Substitutions in a minibinder against a DUF4265 domain-containing protein

The target is a DUF4265 domain-containing protein from Gammaproteobacteria.

Target sequence: MYKFSAKNVSVREDGYCIVIGLADGEVDPSRYLILQNAKTYDQQDRNLGMDHAHIEIGGGLEPCYGGLEKVSFNGNIVEFLLSVEAQKKLGVTEGIEILLATKDNYEQLEKALIQICAAEEIPFVANRSSSV

Starting binder sequence: MSEEYLELLEEVLEEAFGGSPSRFVKGVYMRFFRRFAEEEPELFEEFMEAIIEEDDELLYAAAEEVDRVMGAPPPMLGYIAYLVRRYLRRRR

Co-folded model of the target and the binder:
């Protein structure tokens, strides 16, 4: 399991892509997740390898296209379940678990993850009752 | 020539990601492109020229070779091409 505490949460959306950045620091983090997904795919996107969500982690073996199987958003913990193929490419076992150490962009992050999961046709599971 | 293209990329990525909280994303992308330009300067220049000239056949060929040689790099190369072209069109 690739784990870290995210002190920096970035969500960028334009008419072409959604880019999520979660990192343990603002500048040159040692652990991070960058998740990128196109809003639509055309032939140029397919030809350039943008036909699935792109996943990169800090200190991983290599980034990969596709392989998200489920995203869970439980209070301040975000979990990404990965296919065996994605685990091998990234150099991790099972998935990615991130503790959100900031409230910044929390709503924007959840919205972006919902959109990415819909586009990838995978489950998004949220439990917002963290007070108990 | 590679230095001029790296400067263009830095300007493009600063516009897209340069502020807090996305500054680290710009850093990751620039680290990849500096490595790309250093390790494969001819291919890097071909890739940038394909973007600038809006030559999609050449862009496709260059991007496939980059993917083969450099691995599946972040950022996705098609999105970078999109950002560069948008940036240049705004400045014409």
């Amino acid at each position: 399991m690739y784990k870290f505490s995210a002190k920096n949460v970035s969500v960028r959306e334009d008419g072409y892509c959604i880019v999520i950045g979660l990192a343990d620091g603002e500048v040159d983090p040692s652990r991070y997740l960058i998740l990128q997904n196109a809003k639509t795919y055309d032939q140029q996107d397919r030809n350039l390898g943008m036909d699935h969500a792109h996943i990169e982690i800090g200190g991983g073996l290599e980034p990969c296209y596709g392989g998200l199987e489920k995203v869970s958003f439980n209070g301040n913990i975000v979990e990404f379940l990965l296919s065996v193929e994605a685990q091998k490419k990234l150099g991790v076992t099972e998935g990615i678990e991130i503790l959100l150490a900031t409230k910044d962009n929390y709503e924007q992050l959840e919205k972006a993850l919902i959109q990415i999961c819909a586009a990838e046709e995978i489950p998004f599971v949220a439990n917002r009752s963290s007070s108990v | 020539m590679s230095e001029e293209y790296l400067e263009l990329l830095e300007e493009v990525l600063e516009e897209a990601f340069g502020g807090s909280p996305s500054r680290f994303v710009k850093g990751v992308y620039m680290r990849f492109f500096r490595r790309f330009a250093e390790e494969e300067p001819e291919l890097f220049e071909e890739f940038m020229e394909a973007i600038i000239e809006e030559d999609d056949e050449l862009l496709y060929a260059a991007a496939e070779e980059v993917d083969r040689v450099m691995g599946a790099p972040p950022p996705m190369l098609g999105y970078i091409a999109y950002l560069v072209r948008r940036y240049l069109r705004r400045r014409r």

All structures and changes in binding described here are computed predictions, and none has been checked by measurement.

1. Is P21S/V25I/D56N predicted to make the binder stick better than the starting design? Result: Yes, predicted binding improves, and this variant becomes the running best. Binder loop residue S21 keeps the backbone hydrogen bond to target N8 and contact with S10, but leaves V9. In helix 2, the larger I25 still rests against target I34, while N56 in helix 4 gives up a faint contact with target Q44. Elsewhere, binder P75 gains target Y65, and hydrogen bonds to target E26 and Q36 disappear. Fuller hydrophobic packing may help, but no substitution can take the credit alone.

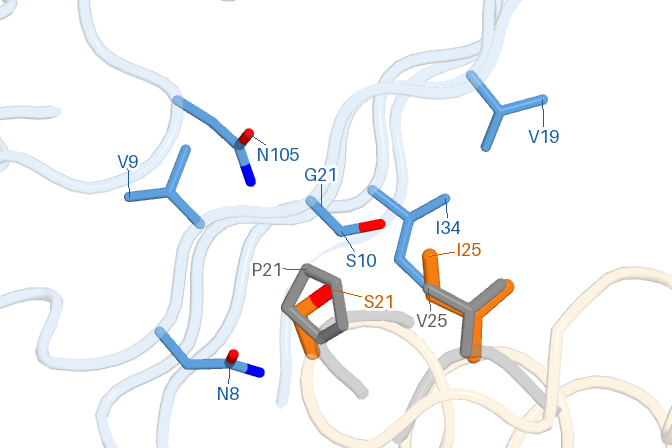
P21S and V25I near target N8, S10 and I34, with old side chains gray, new ones orange and target residues blue. Here and below, any dashes link polar atoms that lie close in one sampled model; only those that persist from model to model count as bonds in the text.

2. Where does E40D/N56D/P73R land relative to the running best? Result: Above it in predicted binding, so all three substitutions are carried forward. Binder loop residue P73 lay against target P63 and Y65, with a backbone hydrogen bond to Y65. R73 keeps only the packing with Y65 and reaches the backbone of target L48 with a hydrogen bond, as a long donor side chain can. Binder D40 has no steady target partner, and restored D56 grazes target Q44. Position 73 changes most visibly, though its contribution is not isolated.

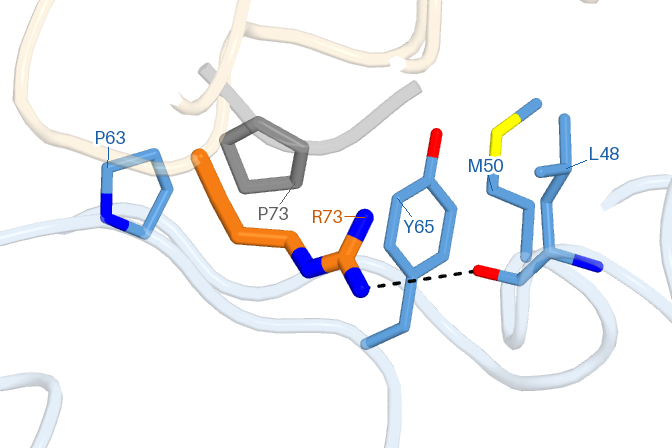
P73R near target L48, M50, P63 and Y65, with the old binder laid onto the new pose.

3. What effect does A16Y/Y29L/R31K have on predicted affinity? Result: Predicted affinity decreases. Binder Y16 in helix 1 keeps the backbone hydrogen bond to target R12, adds packing there and bonds to target D14. In helix 2, L29 lacks the hydroxyl that bonded to target Q36, and position 31 stays off the interface. Losing the Q36 bond may outweigh the additions, or the bulk at binder position 16 may carry its own cost.

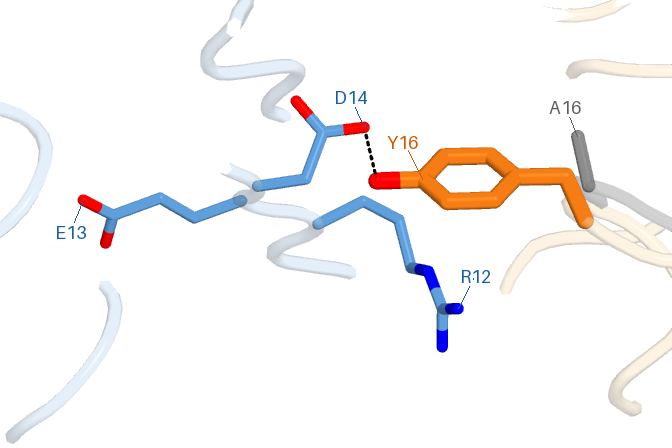
A16Y beside target R12, E13 and D14.

4. Would F24Y/I25L/Y79E outcompete the running best for the target? Result: No, it is predicted to lose by a wide margin. In the running best, helix 2 sets F24 among target G21, A23, P29, Y32 and I34, and I25 against I34. Binder Y79 in helix 5 hydrogen-bonds to target R12 and D14 and lies along Y16, C17 and V19. The variant cannot be placed reliably on the target, so its contacts are unknown. Adding a hydroxyl and a charge to these largely nonpolar sites is a plausible cause.

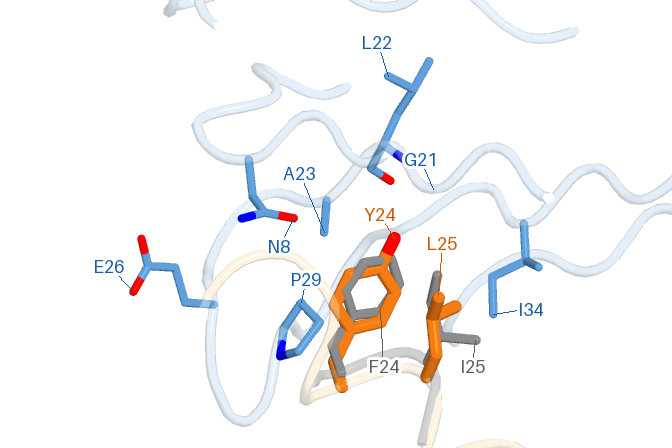
F24Y and I25L with target G21, A23, P29 and I34.

5. Could I25L/A72L/M76E give the binder a tighter modelled hold? Result: No, the modelled hold is much looser. Binder loop residue M76 nestles among target C17, Q36, A38, H54 and Y65, whereas E76 keeps only Q36, with a hydrogen bond. Binder L25 adds target V19 and L72 meets target P63, but binder F17 loses target V19 and S21 loses target N8 and S10. A carboxylate is costly to bury, which may explain part of the drop.

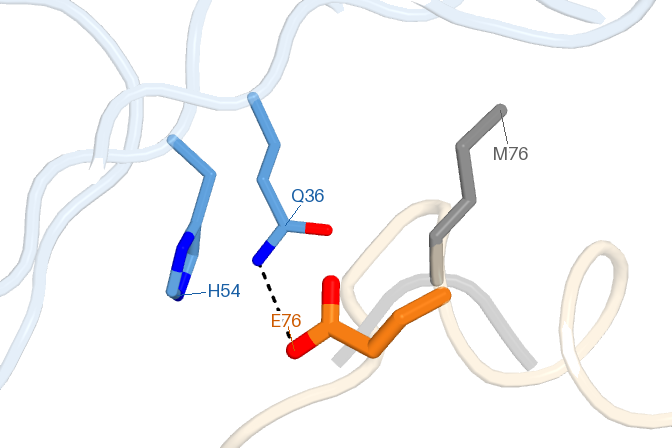
M76E near target Q36 and H54, with the old binder laid onto the new pose.

6. Is F17H/P75I/Y82E worth synthesizing if the goal is tighter binding? Result: No, it is expected to bind far worse. In helix 1, H17 keeps target R12 but loses V19. Binder I75 only skims the surface, as proline did. In helix 5, E82 retains little of the tyrosine's contact with target Y16, and binder Y79 loses both that residue and its bond to target D14. New salt bridges to target E26 and D14 apparently cannot replace the aromatic packing.

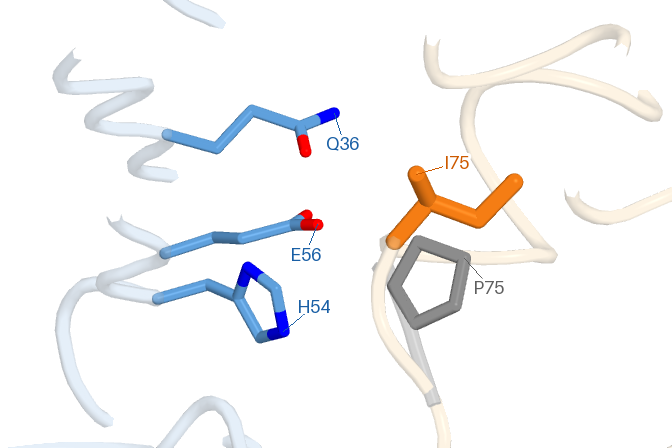
P75I beside target Q36, H54 and E56.

7. Does A16Q/F24L/G78R make the binder stick better in the predictions? Result: No, predicted binding is much worse. Binder Q16 keeps the backbone bond to target R12, and R78 in helix 5 gains salt bridges to target D42 and D45, where glycine only grazed Y16. However, the smaller L24 loses target A23, binder I25 shifts from target I34 to V19, and binder S21 leaves target N8 and S10. The disturbed seating of helix 2 may cost more than the charge pairs return.

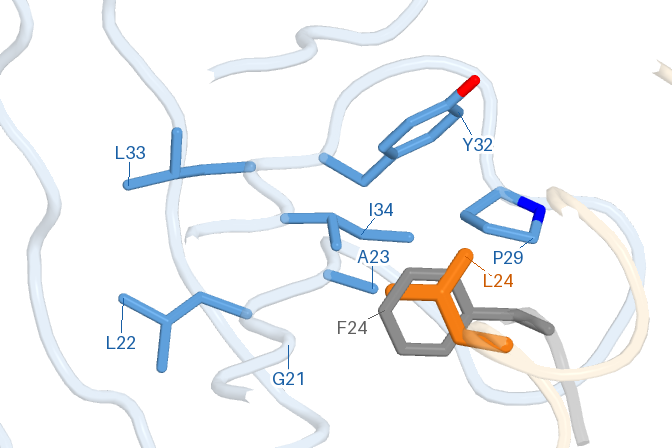
F24L among target G21, A23, P29, Y32 and I34.

8. How does P75M place against the running best? Result: Below it in computed binding. Binder P75 brushes target H54 and Y65, and methionine is just as loosely engaged with Q36 and H54. Elsewhere, binder S21, Y60 and R73 lose their hydrogen bonds to target N8, D45 and L48, respectively. Direct contacts explain little, so proline probably serves by restricting the shape of the loop.

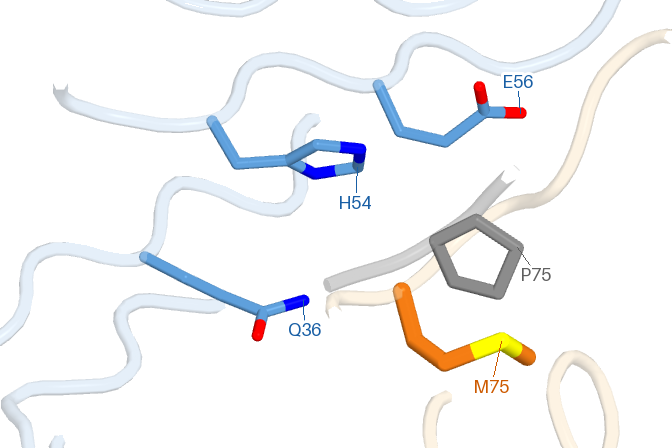
P75M beside target Q36, H54 and E56.

9. How does I25T/L83R/R86Y affect computed affinity? Result: Computed affinity decreases sharply. Binder T25 still meets target I34, but with a smaller, more polar side chain. In helix 5, R83 only grazes target D14, and Y86 removes a positive charge near target R12 without finding a partner. Binder Y79 loses its bond to target R12 and its contact with V19. Poorer hydrophobic coverage of the target's strands is a possible cause, despite new contacts with target M50 and Y65.

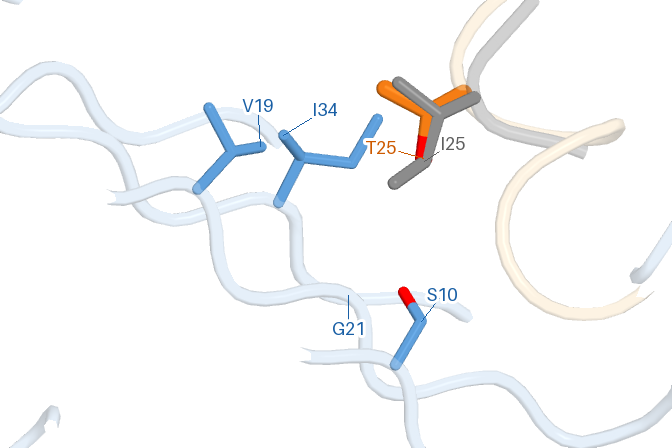
I25T near target S10, V19, G21 and I34.

10. Would M76Y win a competition with the running best? Result: Plausibly not; they are predicted to be evenly matched, and M76 stays. The tyrosine keeps target Q36 and H54, hydrogen-bonds to E56 and makes a backbone bond to Y65. It gives up the methionine's packing against target C17, A38 and Y65. These gains and losses seem to cancel, suggesting that the site accepts another large, uncharged side chain.

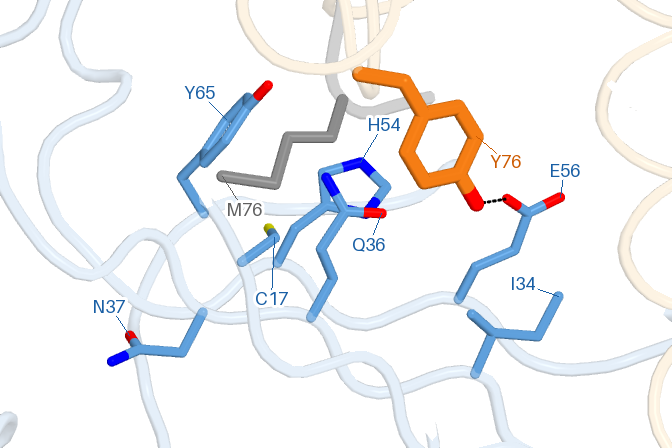
M76Y among target Q36, H54, E56 and Y65.

11. Could E57L/Y82R/L83K tighten the predicted hold on the target? Result: No, the predicted hold is looser. Binder L57 in helix 4 gains only a glancing contact with target Q44. In helix 5, R82 still lies against target Y16, and K83 forms a salt bridge with target D14, which leucine merely brushed. Binder Y79, however, loses target R12 and V19. The charge pair may not repay disturbing that tyrosine and removing the ring at binder position 82.

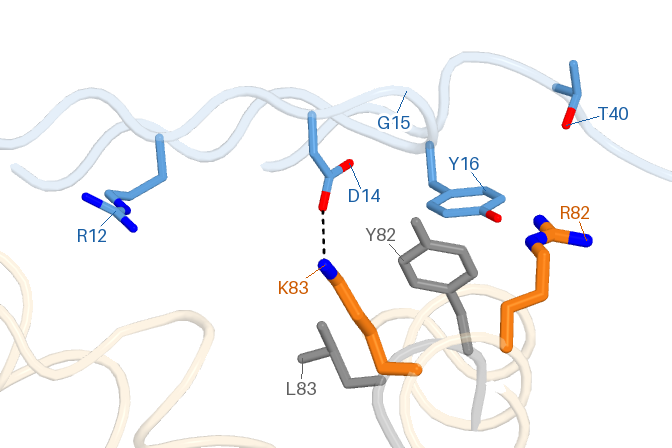
Y82R and L83K near target R12, D14 and Y16.

12. For tighter binding, is A16G/Y29L/R73E worth making? Result: No, it is expected to bind worse. Binder G16 keeps the backbone bond to target R12, although glycine tends to destabilize helices. Binder L29 loses the bond to target Q36, and E73 stays against target Y65 but no longer bonds to the backbone of L48. Both variants carrying Y29L fall behind, which points to the tyrosine without isolating it.

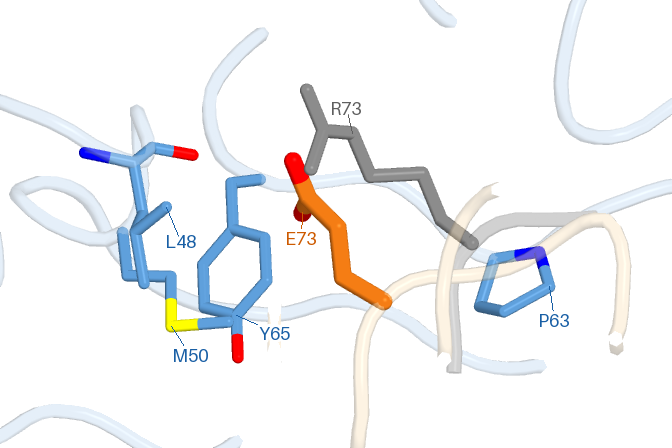
R73E near target L48, M50, P63 and Y65.

13. Is M76V predicted to make the binder stick better? Result: No, it makes predicted binding worse. Valine keeps target Q36, H54 and Y65 but no longer reaches C17 and A38. Since this substitution stands alone, hydrophobic character by itself appears insufficient. A short, branched side chain gives up reach without the hydrogen bonds that seem to compensate with tyrosine.

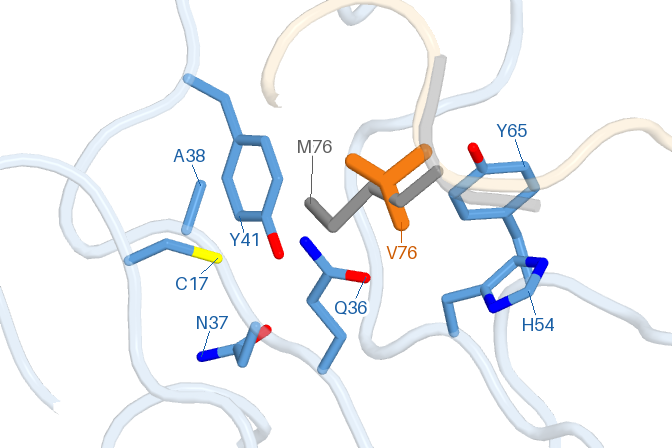
M76V among target C17, Q36, A38, H54 and Y65.

14. Where does F17V fall relative to the running best? Result: Below it in modelled binding. Binder F17 in helix 1 covers target R12 and V19, while valine scarcely reaches R12 and misses V19. Among other shifts, binder Y79 loses its bond to target R12. The large nonpolar ring probably fills a space between the arginine's stem and the target's V19 that a small side chain cannot.

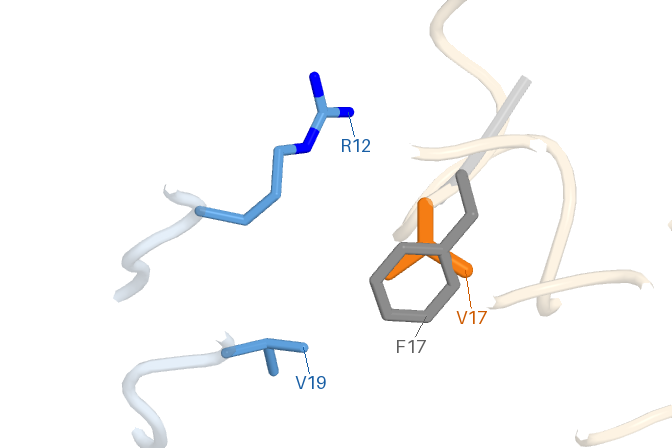
F17V beside target R12 and V19.

15. What does L77P do to predicted affinity? Result: Predicted affinity increases, and P77 joins the running best. At the start of helix 5, leucine only brushed target Y65, whereas proline sits against target M50. Binder Y60 also gains that methionine, Y29 settles against target Q36, and R73 shifts its packing from target Y65 to L48. Proline is well tolerated at the beginning of a helix and may steady this region. The bond from binder Y79 to target R12 disappears, so it seems dispensable.

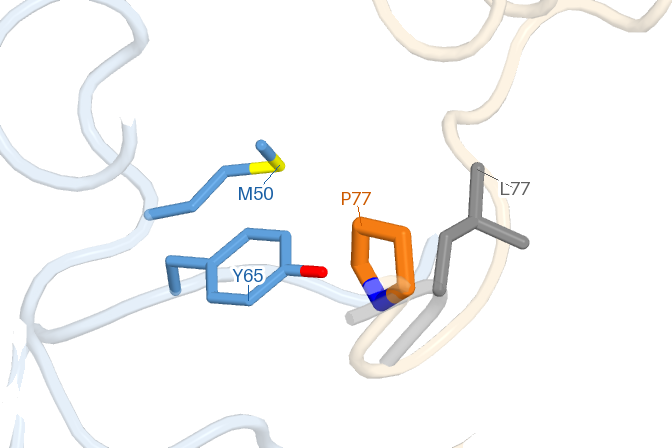
L77P near target M50 and Y65.

16. Would F17Y/E64D/Y79W beat the running best in competition for the target? Result: No, it is predicted to lose heavily. Binder Y17 keeps target R12 and V19, and D64 in helix 4 keeps target L48. Binder W79 still meets target D14, Y16 and C17, but loses V19 and the hydrogen bond to D14. Binder Y29 also stops packing against target Q36. Tryptophan may fit the tyrosine's site poorly, though the added hydroxyl at binder position 17 could contribute.

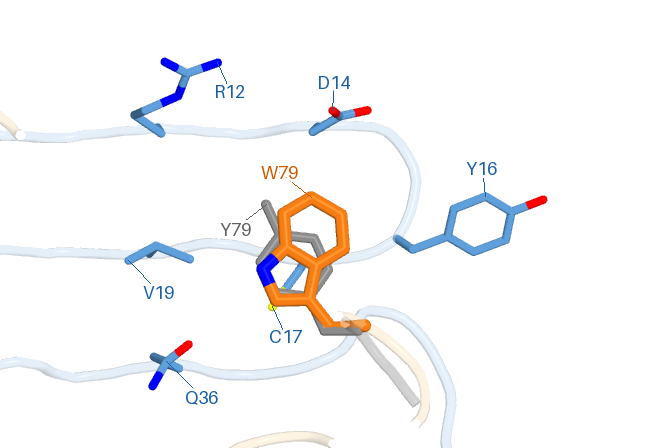
Y79W among target D14, Y16, C17 and V19.

17. Might R73P give a tighter computed hold? Result: No, the computed hold stays similar, and R73 is retained. Proline trades the arginine's contacts with target L48 and M50 for Y65. Meanwhile binder P74 picks up target M50, M76 packs against target Y65, and Y82 bonds to the backbone of target G15. With P77 present, the binder loop appears to have two comparable arrangements.

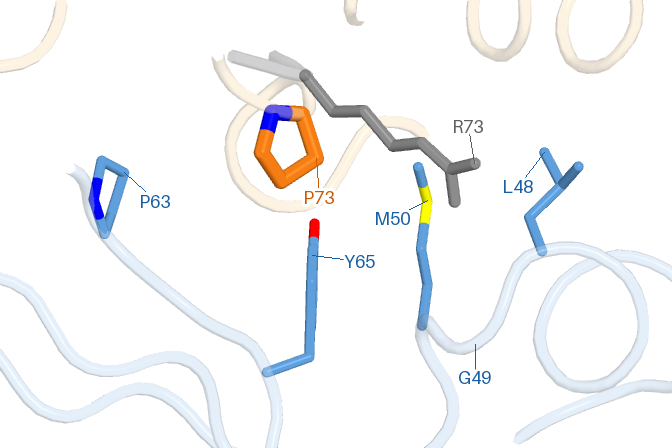
R73P near target L48, M50, P63 and Y65.

18. Does R73E/M76R/Y79F merit synthesis if tighter binding is the goal? Result: No, it is expected to bind far worse. Binder E73 leaves target L48 and M50 for H54, Y65 and a salt bridge with K89. Binder R76 forms hydrogen bonds with target Q36, M50, H52 and Y65 but stops packing against H54. Binder F79 keeps target Y16, C17 and V19 but, lacking a hydroxyl, loses D14. Burying a charge and losing that bond may outweigh the new polar contacts.

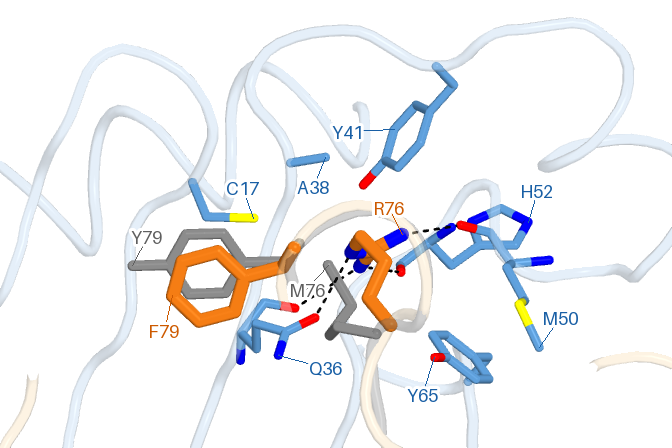
M76R and Y79F with target C17, Q36, A38, M50, H52 and Y65.

The overall best is variant 15, which carries P21S/V25I/E40D/P73R/L77P relative to the start. It is predicted to bind far better than the starting design, and its interface is modelled with confidence.

Final binder sequence: MSEEYLELLEEVLEEAFGGSSSRFIKGVYMRFFRRFAEEDPELFEEFMEAIIEEDDELLYAAAEEVDRVMGARPPMPGYIAYLVRRYLRRRR

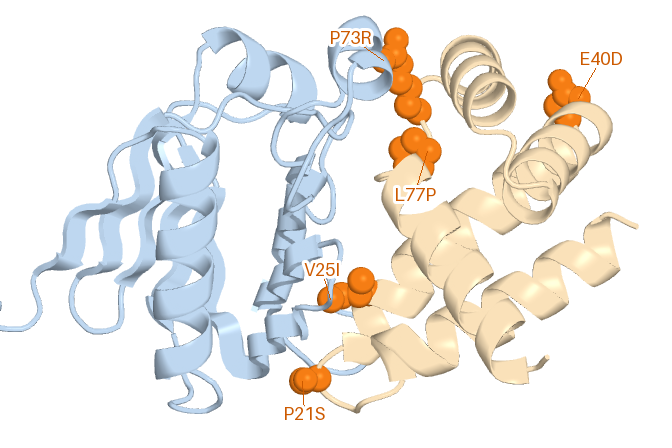
The whole final complex, with the target pale blue, the binder pale orange and side chains that differ from the start as orange spheres.

Against this target, the predictions favor broad hydrophobic coverage of the strands: binder F17 over target R12 and V19, and binder F24, I25 and V28 around target I34. They also favor binder tyrosines, with Y79 packing and bonding at target D14, Y29 at target Q36 and Y60 at target D45, while Y82 rests on target Y16. Of these, only F17 is tested alone, so the case for the others rests on contacts or combined substitutions.

Around the loop leading into helix 5, the predictions favor proline at binder positions 75 and 77 and a large, uncharged side chain at 76, either methionine or tyrosine. Position 73 accepts arginine or proline once P77 is present. They disfavor shrinking binder F17 or M76 to valine, and every variant that places a charge at 76 or replaces F24 or Y79 is predicted to bind far worse. Avoid buying salt bridges at the expense of existing packing, since no variant that makes this trade improves predicted binding.